# A helical minibinder on a nucleoside 2-deoxyribosyltransferase

The binder covered a surface where two strands of the target lay beside a helix, forming a largely nonpolar groove bordered by loops rich in acidic residues. The target was a nucleoside 2-deoxyribosyltransferase from Paenibacillus, or possibly one domain of it. All structures and outcomes described here were computed, and none was measured.

Target sequence: MLNVVVLGFAMEPLEGFPDIVWASHDSSTASDLSNREYALIIEKVIMQADAVLVNLDVDALTSTEVVIMHHAYIHKKPIMGVGFREKEPVIEEMVSKRVVDLDAAVVHMRTHYTVISSG

Starting binder, 94 residues: SRERRALARVLRRNRRILLRSVRLVLDSADDPASRREIRRNMRRIFRRIRRDPDAAAAYSRYMGNSARIIEESGDDDLLIWVVIALYFLLKQLN

A model of the two together, with the target as the first chain:
């Protein structure tokens, strides 16, 4: 099983990958958690993740999504980007591998990340 | 979809024990008593998902066979991940 944080994708494209457990962050305004608890869960999800998958073709990533990427970057979690859009230098530095679409990302993760994380 | 709505309904009905498990992950995931409570709560949620074929189908699409792995192997790291992933999924499904 791969534990993957996913940013910038709708839920429907993520269906049908039985070896991946997606944690799909949504920046909705409603929360059952306090702001502090929410910040702690974001940090915890990165510490438990095998990888981060980000849609680079979205117009803009939210502030929370960029924070998630930064946490992953400083904790040396691989960040895989999907898409063709050029991003600002900070985002480009954090993305360790760029692929053309979601299927290519899944193939790459299965090949390169499973040995490290599947236990 | 019907299957997503069924899963959302099971998660909403079990919101209290899911949120309790999230808080235990944040506060004391390494504590054996806390891990036993998380596992007990999640076993209940998994059972309720399995009882609803539509919810089970939706769970399988996003979470794979993670529930079976957790219950059969006792994988605590996957257990903690699934708690967090299900919390995010509950928020997504509203």
């Amino acid at each position: 099983m791969l534990n993957v944080v996913v940013l910038g994708f709708a839920m429907e494209p993520l269906e049908g990958f039985p070896d991946i457990v997606w944690a799909s962050h949504d920046s909705s305004t409603a929360s059952d958690l306090s702001n502090r608890e929410y910040a702690l869960i974001i940090e915890k999800v990165i510490m438990q993740a095998d990888a981060v998958l980000v849609n680079l073709d979205v117009d803009a990533l939210t502030s929370t999504e960029v924070v998630i990427m930064h946490h992953a970057y400083i904790h040396k979690k691989p960040i895989m980007g999907v898409g063709f859009r050029e991003k600002e230098p900070v985002i480009e530095e954090m993305v360790s591998k760029r692929v053309v679409d979601l299927d290519a990302a899944v193939v790459h993760m299965r090949t390169h990340y499973t040995v490290i994380s599947s236990g | 979809s019907r299957e997503r709505r069924a899963l959302a309904r099971v998660l909403r009905r079990n919101r209290r024990i899911l949120l309790r498990s999230v808080r235990l992950v944040l506060d004391s995931a390494d504590d054996p008593a806390s891990r036993r409570e998380i596992r007990r709560n999640m076993r209940r949620i998994f059972r309720r998902i399995r009882r609803d074929p539509d919810a089970a189908a939706a769970y399988s699409r996003y979470m794979g066979n993670s529930a079976r792995i957790i219950e059969e192997s006792g994988d605590d790291d996957l257990l903690i991940w699934v708690v967090i992933a299900l919390y995010f999924l509950l928020k997504q499904l509203n």

The binder's helix 5 ran along the groove, helix 1 met the target's helix and the loop before it, and helices 3 and 4 lay along the opposite rim. Each step made one or more swaps in the binder and was compared with the reference, the best design up to that point.

## The groove and its rims

The first step combined R61->Y + N65->I + D77->E + Y87->F. The binder's R61 had formed a salt bridge with target E15, and Y87 had rested on target L33. N65 had only grazed the target's M1 and P18, and D77 its Q48. Computed binding went down sharply, and no reliable bound arrangement emerged. Losing the salt bridge may have contributed, but the effects of the swaps could not be separated.

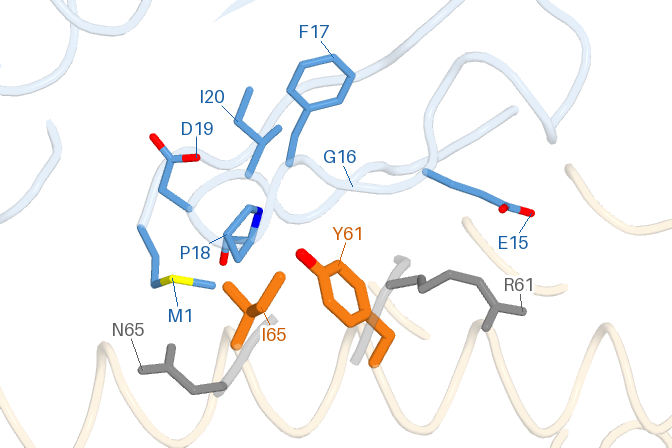
R61->Y and N65->I, laid onto the earlier design's pose near target M1, E15 and P18, with old side chains gray, new ones orange and target residues blue. Each close-up shows one of several predicted models, with close polar atoms joined by dashes; only those that persist from model to model count as bonds in the text.

Y62->L replaced a helix 3 tyrosine that lay against target M11 and E15 and hydrogen-bonded to the latter. Computed binding went down. Leucine kept both neighbours but could not make the hydrogen bond, and the binder's A85 and F88 lost contact with target A23 and S24, respectively. The cost may have come partly from this loosening of helix 5.

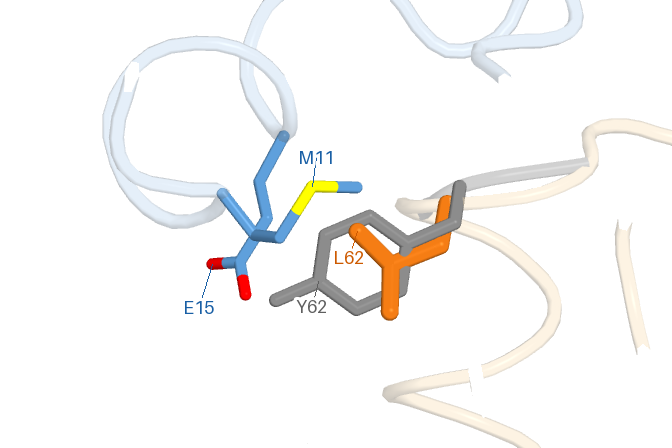
Y62->L beside target M11 and E15.

In helix 5, I84->L altered a side chain that leaned on I41, K44 and V45 of the target's helix. Computed binding stayed about level. Leucine still met K44 and V45, though not I41, so this spot seemed to accept either shape of nonpolar branch. The starting design remained the reference.

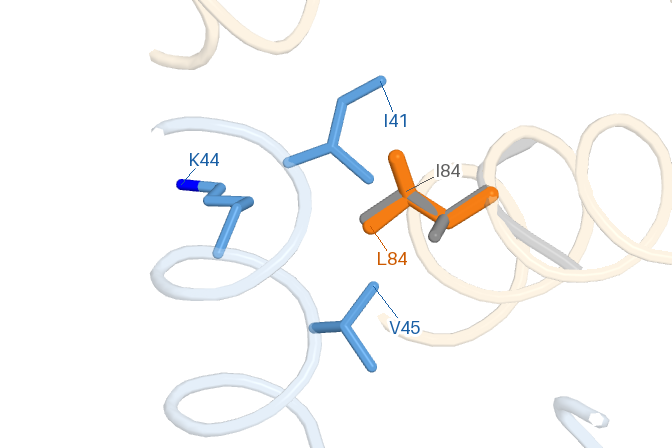
I84->L against target I41, K44 and V45.

W81->F acted at the centre of the groove. The tryptophan had filled a pocket lined by the target's N3, V4, V5, V21, A23, V45, Q48 and A49, and had hydrogen-bonded to the backbone of V21. Computed binding went up, and this design became the reference.

Phenylalanine gave up the hydrogen bond yet reached the same lining. The binder's V82 now met target V21, L89 met target M11, and N65 formed a backbone hydrogen bond with target P18. The smaller ring probably filled the pocket while letting its neighbours settle closer.

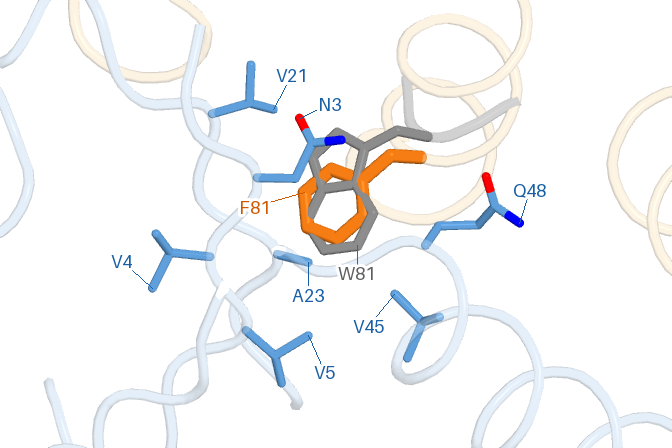
W81->F among target N3, V4, V5, V21, A23, V45 and Q48.

## Along helix 5

Next came Y62->N + L78->F + F81->R + L90->F. The binder's Y62 had touched target M11 and E15, L78 had touched target M1, and F81 had occupied the pocket, while L90 had no consistent partner. Computed binding fell steeply, leaving no trustworthy model of the complex. A charge in the pocket was a natural suspect, although this step alone could not establish that.

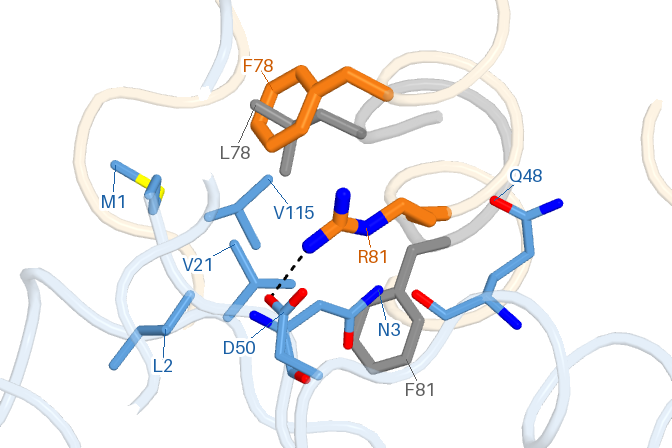
F81->R and L78->F near target M1, N3, V21 and Q48.

Y87->L removed the ring that rested on L33 in a target loop. There was little change in computed binding, and the swap was not kept. Leucine only brushed L33, while new hydrogen bonds linked the binder's Y62 and K91 to the target backbone at W22 and T29. The ring's contact was apparently dispensable or readily offset.

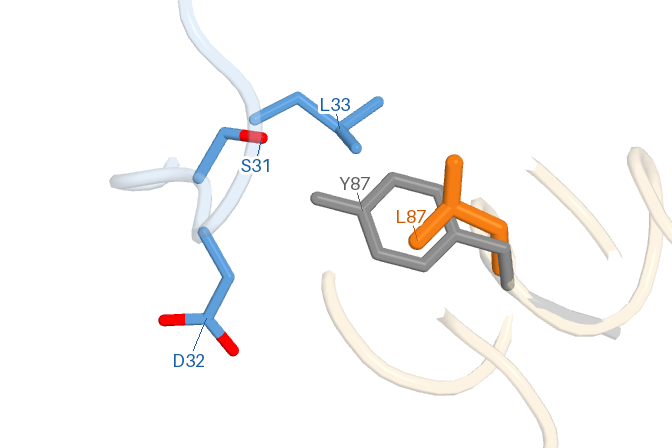
Y87->L beside target S31, D32 and L33.

F81->T put a small, polar side chain in place of the ring that spanned the pocket from the target's strands to its helix. Computed binding went down by a wide margin. Threonine reached only target N3, and the binder's M63 and V82 both came away from target V21. Most likely the pocket was left largely empty and the packing around it suffered too.

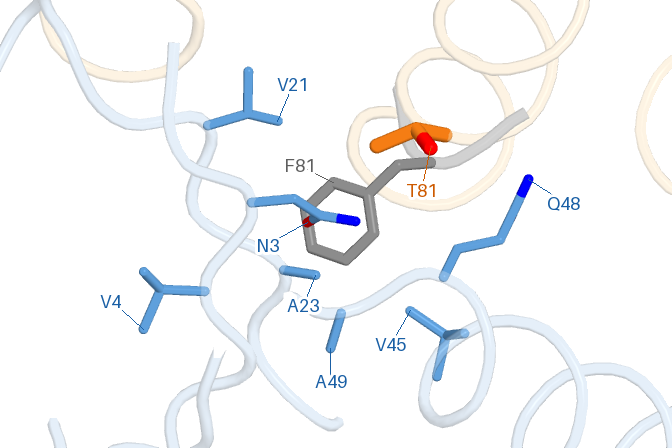
F81->T in the pocket formed by target N3, V4, V21, A23, V45, Q48 and A49.

F81->R, this time alone, exchanged the same ring, surrounded mostly by target valines and alanines, for a long, charged chain. Computed binding again dropped heavily, and the binder could not be placed with confidence. Arginine probably could not shed its water for so nonpolar a site. This swap was enough by itself to account for the loss in the earlier combination that contained it.

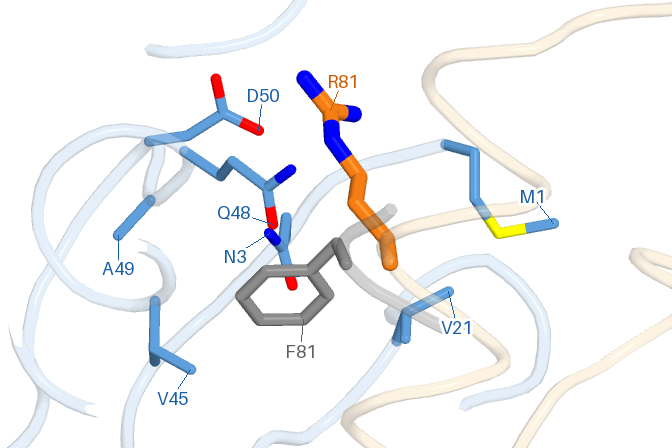
F81->R near target N3, V21, V45, Q48 and D50.

## Helix 1, helix 3 and the pocket between them

L19->T changed a helix 1 residue lying against target D32. Computed binding held steady, and the swap was set aside. Threonine kept that contact, although the binder's M63 and V82 lost touch with target V21. Beside a charged loop residue, leucine's larger nonpolar surface seemed to offer little advantage.

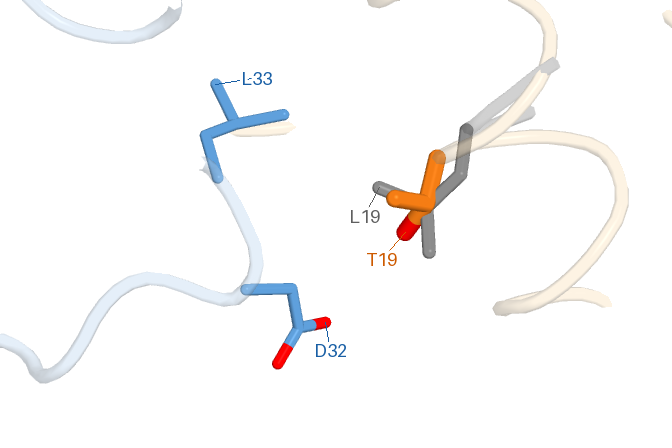
L19->T next to target D32 and L33.

Y62->N, also on its own now, shortened the side chain lying on target M11 and E15. Computed binding was essentially unchanged, and the reference stood. Asparagine made only glancing contact with target E12 and W22, so the ring was evidently not essential. Tyrosine's hydrogen bond to E15 was already absent in this reference, which may explain why replacing it cost less than it had in the starting design.

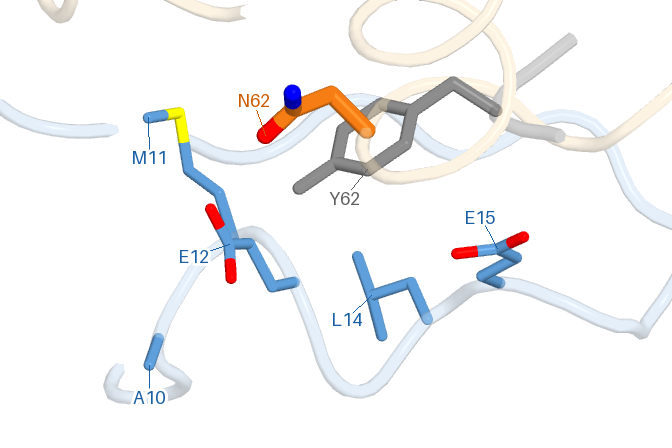
Y62->N near target M11, E12 and E15.

F81->L kept the pocket residue nonpolar but removed the ring that reached target V4, A23, V45 and A49, among others. The result was a large fall in computed binding. Leucine touched only the target's N3, V21 and Q48, and the binder's R61 and N65 lost their backbone hydrogen bonds to target G16 and P18. Hydrophobicity alone appeared insufficient: the pocket seemed to need the reach and flat shape of an aromatic ring.

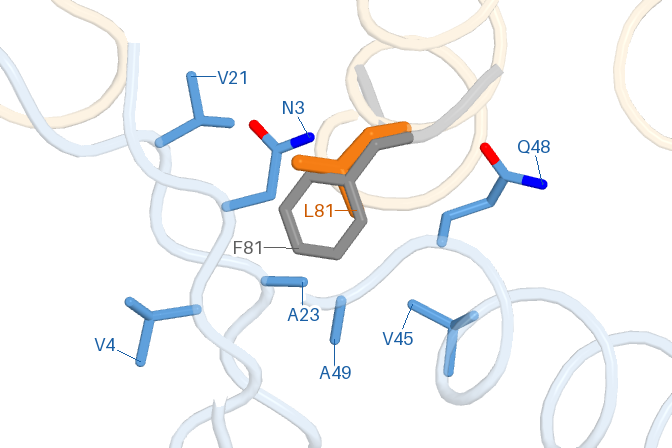
F81->L among target N3, V4, V21, A23, V45, Q48 and A49.

L26->M concerned the helix 1 leucine set against the target's E37, L40 and I41. Computed binding neither rose nor fell appreciably, so leucine stayed. Methionine met the same residues, suggesting that either side chain could cover this patch of the target's helix.

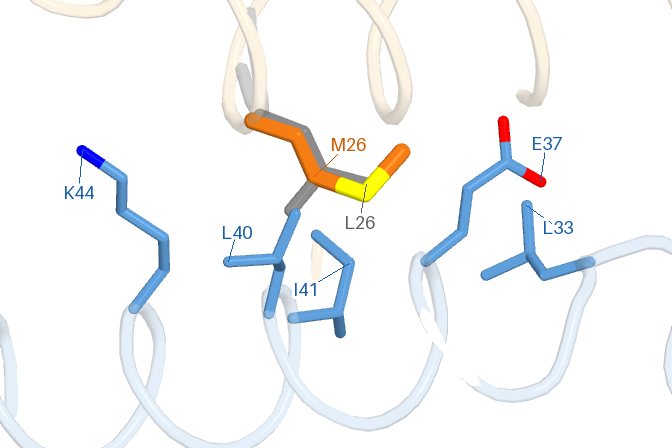
L26->M against target E37, L40 and I41.

R23->K replaced an arginine that formed a salt bridge with target E37 and a hydrogen bond to the backbone of target D32. Computed binding remained much the same, and arginine was retained. Lysine preserved the salt bridge without the hydrogen bond. That bond therefore seemed to add little, though the need for a positive charge went untested.

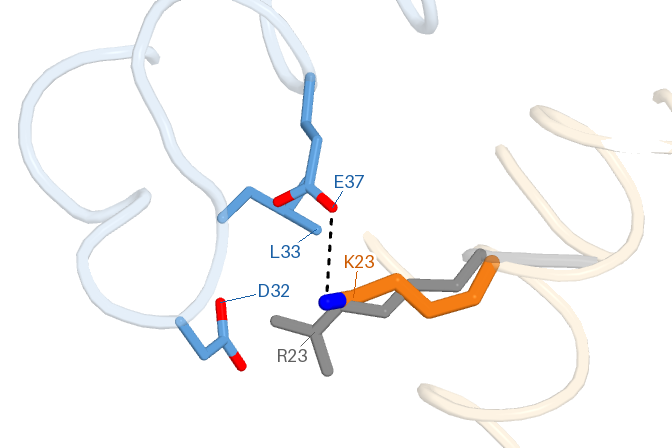
R23->K near target D32, L33 and E37.

## The end of helix 5 and the target's loops

F88->L reduced a ring that lay on the target's A23, S24, H25 and V45. Computed binding rose, and the variant took over as the reference.

Leucine kept target S24 and picked up Y38. Across the interface, the binder's R61 traded its salt bridge with target E15 for hydrogen bonds to the backbone of E12 and L14. A small shift in how the binder sat may have helped, but the contacts offered no clear explanation.

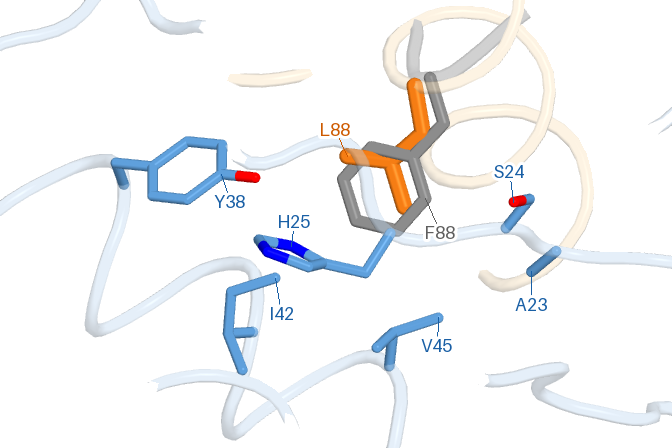
F88->L among target A23, S24, H25, Y38 and V45.

The following step joined Y62->L + L78->F + K91->R + Q92->R. The binder's Y62 had touched target M11 and formed a backbone hydrogen bond with W22, and L78 had touched target M1. K91 had rested on target Y38 and bonded to the backbone of S28, while Q92 had bonded to target S24 and lain against D26. Computed binding went up, and all four swaps were carried forward.

F78 spread across the target's M1, N3 and V21. R91 added hydrogen bonds to target S31 and the backbone of D26, and R92 reached target M11 and the backbone of F9 while still bonding to S24. L62 lay on target E15, with which R61 regained its salt bridge. Arginine's several hydrogen-bond donors plausibly suited these oxygen-rich loops, and the new ring covered more of the strands. No single swap could be credited, however, and Y62->L alone had lowered computed binding in the starting design.

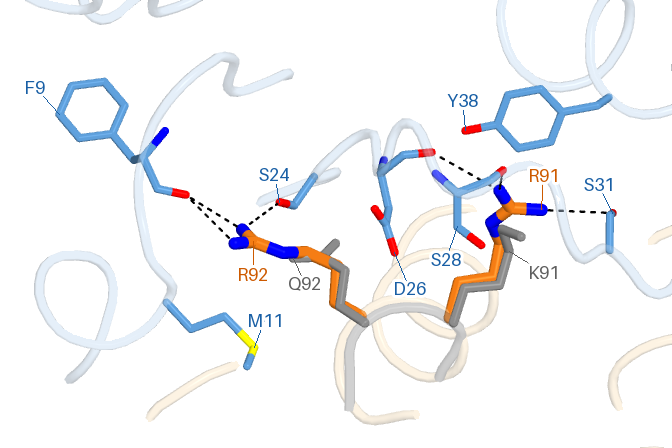
Q92->R and K91->R among target F9, M11, S24, D26, S28, S31 and Y38.

## Across the groove

M63->F + I69->E + I84->L + R92->M touched both the groove and its edges. The binder's M63 had skimmed target M1, I20 and V21, I69 had rested on target M1, and I84 had lain on target I41, K44 and V45. R92 had hydrogen-bonded to target F9 and S24. Computed binding went down markedly.

M92 stayed in place but made neither hydrogen bond, E69 brought a charge against target M1, and F63 met target V21. The binder's N65 also lost its hold on target P18. Any of these could have contributed. L84, which kept its neighbours and had been tolerated alone, was the least likely cause.

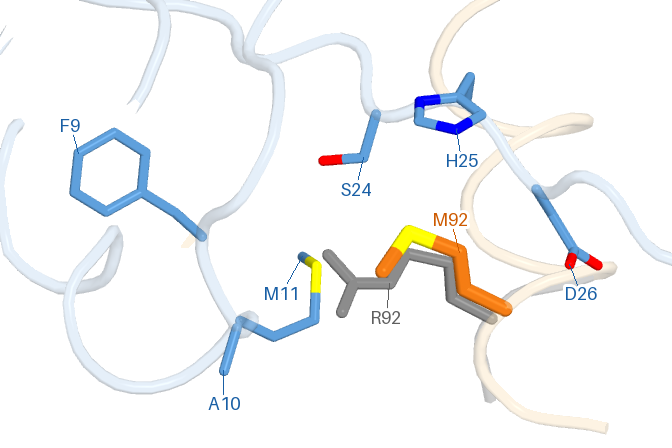
R92->M near target F9, M11, S24 and D26.

Another step brought together L26->I + N65->Y + F81->M + L89->K. The binder's L26 had covered target E37, L40 and I41, and N65 had hydrogen-bonded to the backbone of target P18. F81 had filled the pocket, and L89 had been just within reach of target M11. A steep decline in computed binding followed, with no dependable placement of the binder. Losing the ring at position 81 fitted the earlier pattern, but the other swaps may have shared the responsibility.

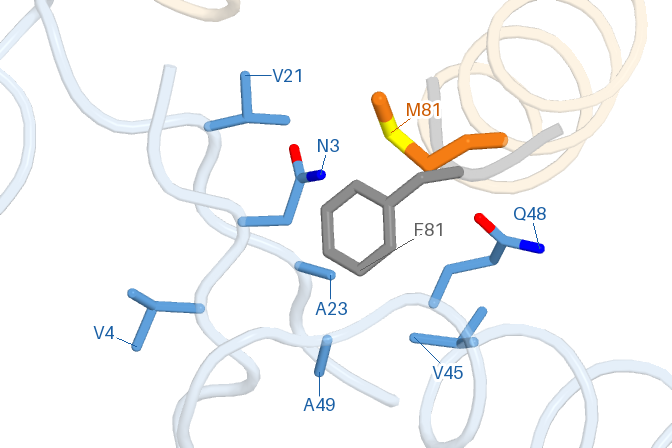
F81->M among target N3, V4, V21, A23, V45, Q48 and A49.

A85->Y put a large ring where the binder's alanine faced A23 on the target's strand. Computed binding sank substantially. Tyrosine touched more of the strand, from V21 through W22 to A23, but the binder's R4 left target E12, and R61 and N65 lost their backbone hydrogen bonds to target G16 and P18. The ring probably acted as a wedge, gaining local contact while lifting the rim away.

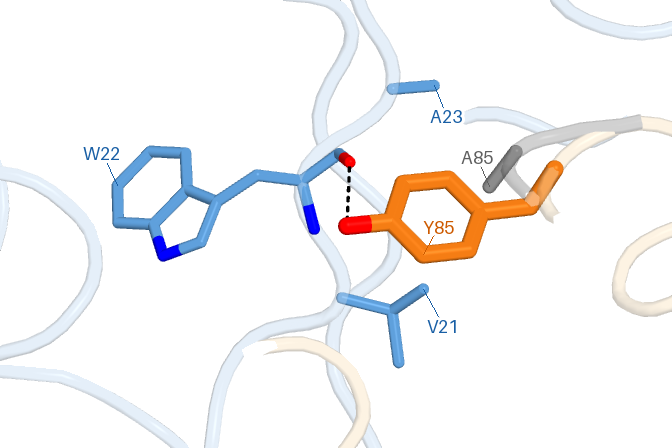
A85->Y over target V21, W22 and A23.

L88->F restored the original ring where leucine now touched the target's A23, S24 and Y38. Computed binding scarcely moved, and leucine was kept. Phenylalanine retained A23 and S24 and exchanged Y38 for target H25, I41 and V45. Leucine's earlier advantage thus seemed to depend on the surrounding residues.

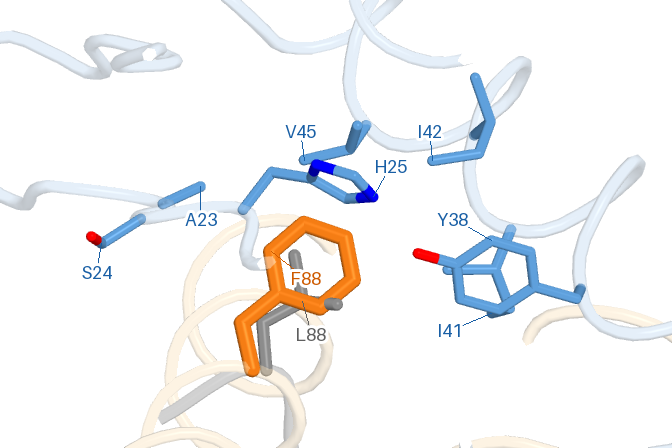
L88->F among target A23, S24, H25, Y38, I41 and V45.

## The interface as a whole

The best design carried Y62->L + L78->F + W81->F + F88->L + K91->R + Q92->R. Its computed binding was far above that of the start, and its interface was predicted with confidence.

Final binder: SRERRALARVLRRNRRILLRSVRLVLDSADDPASRREIRRNMRRIFRRIRRDPDAAAAYSRLMGNSARIIEESGDDDFLIFVVIALYLLLRRLN

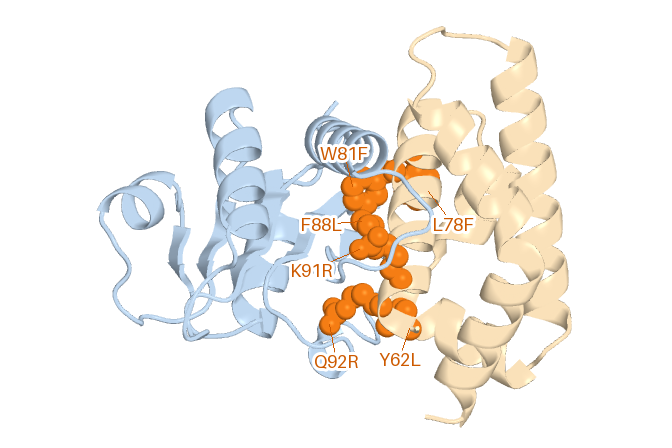
The final complex, with the target pale blue, the binder pale orange and the side chains that differ from the start shown as orange spheres.

Above all, the predictions favored an aromatic ring at binder position 81, in the pocket around target V21, A23 and V45, with phenylalanine ahead of tryptophan. Nearby they favored a small alanine at 85, facing target A23, and accepted isoleucine or leucine at 84 and leucine or phenylalanine at 88. Phenylalanine at 78 and arginines at 91 and 92, reaching the target's strands and loops, were supported only as part of a group.

On the rims, the best model paired the binder's R4, R15, R23 and R61 with the target's E12, D32, E37 and E15, respectively. Binder positions 19, 23, 26 and 87 tolerated the replacements tried singly, and the preference at 62 varied with context. What the predictions most clearly argued against was a small, aliphatic or charged side chain in the pocket, or a bulky one at position 85, where helix 5 lay close against the target's strand.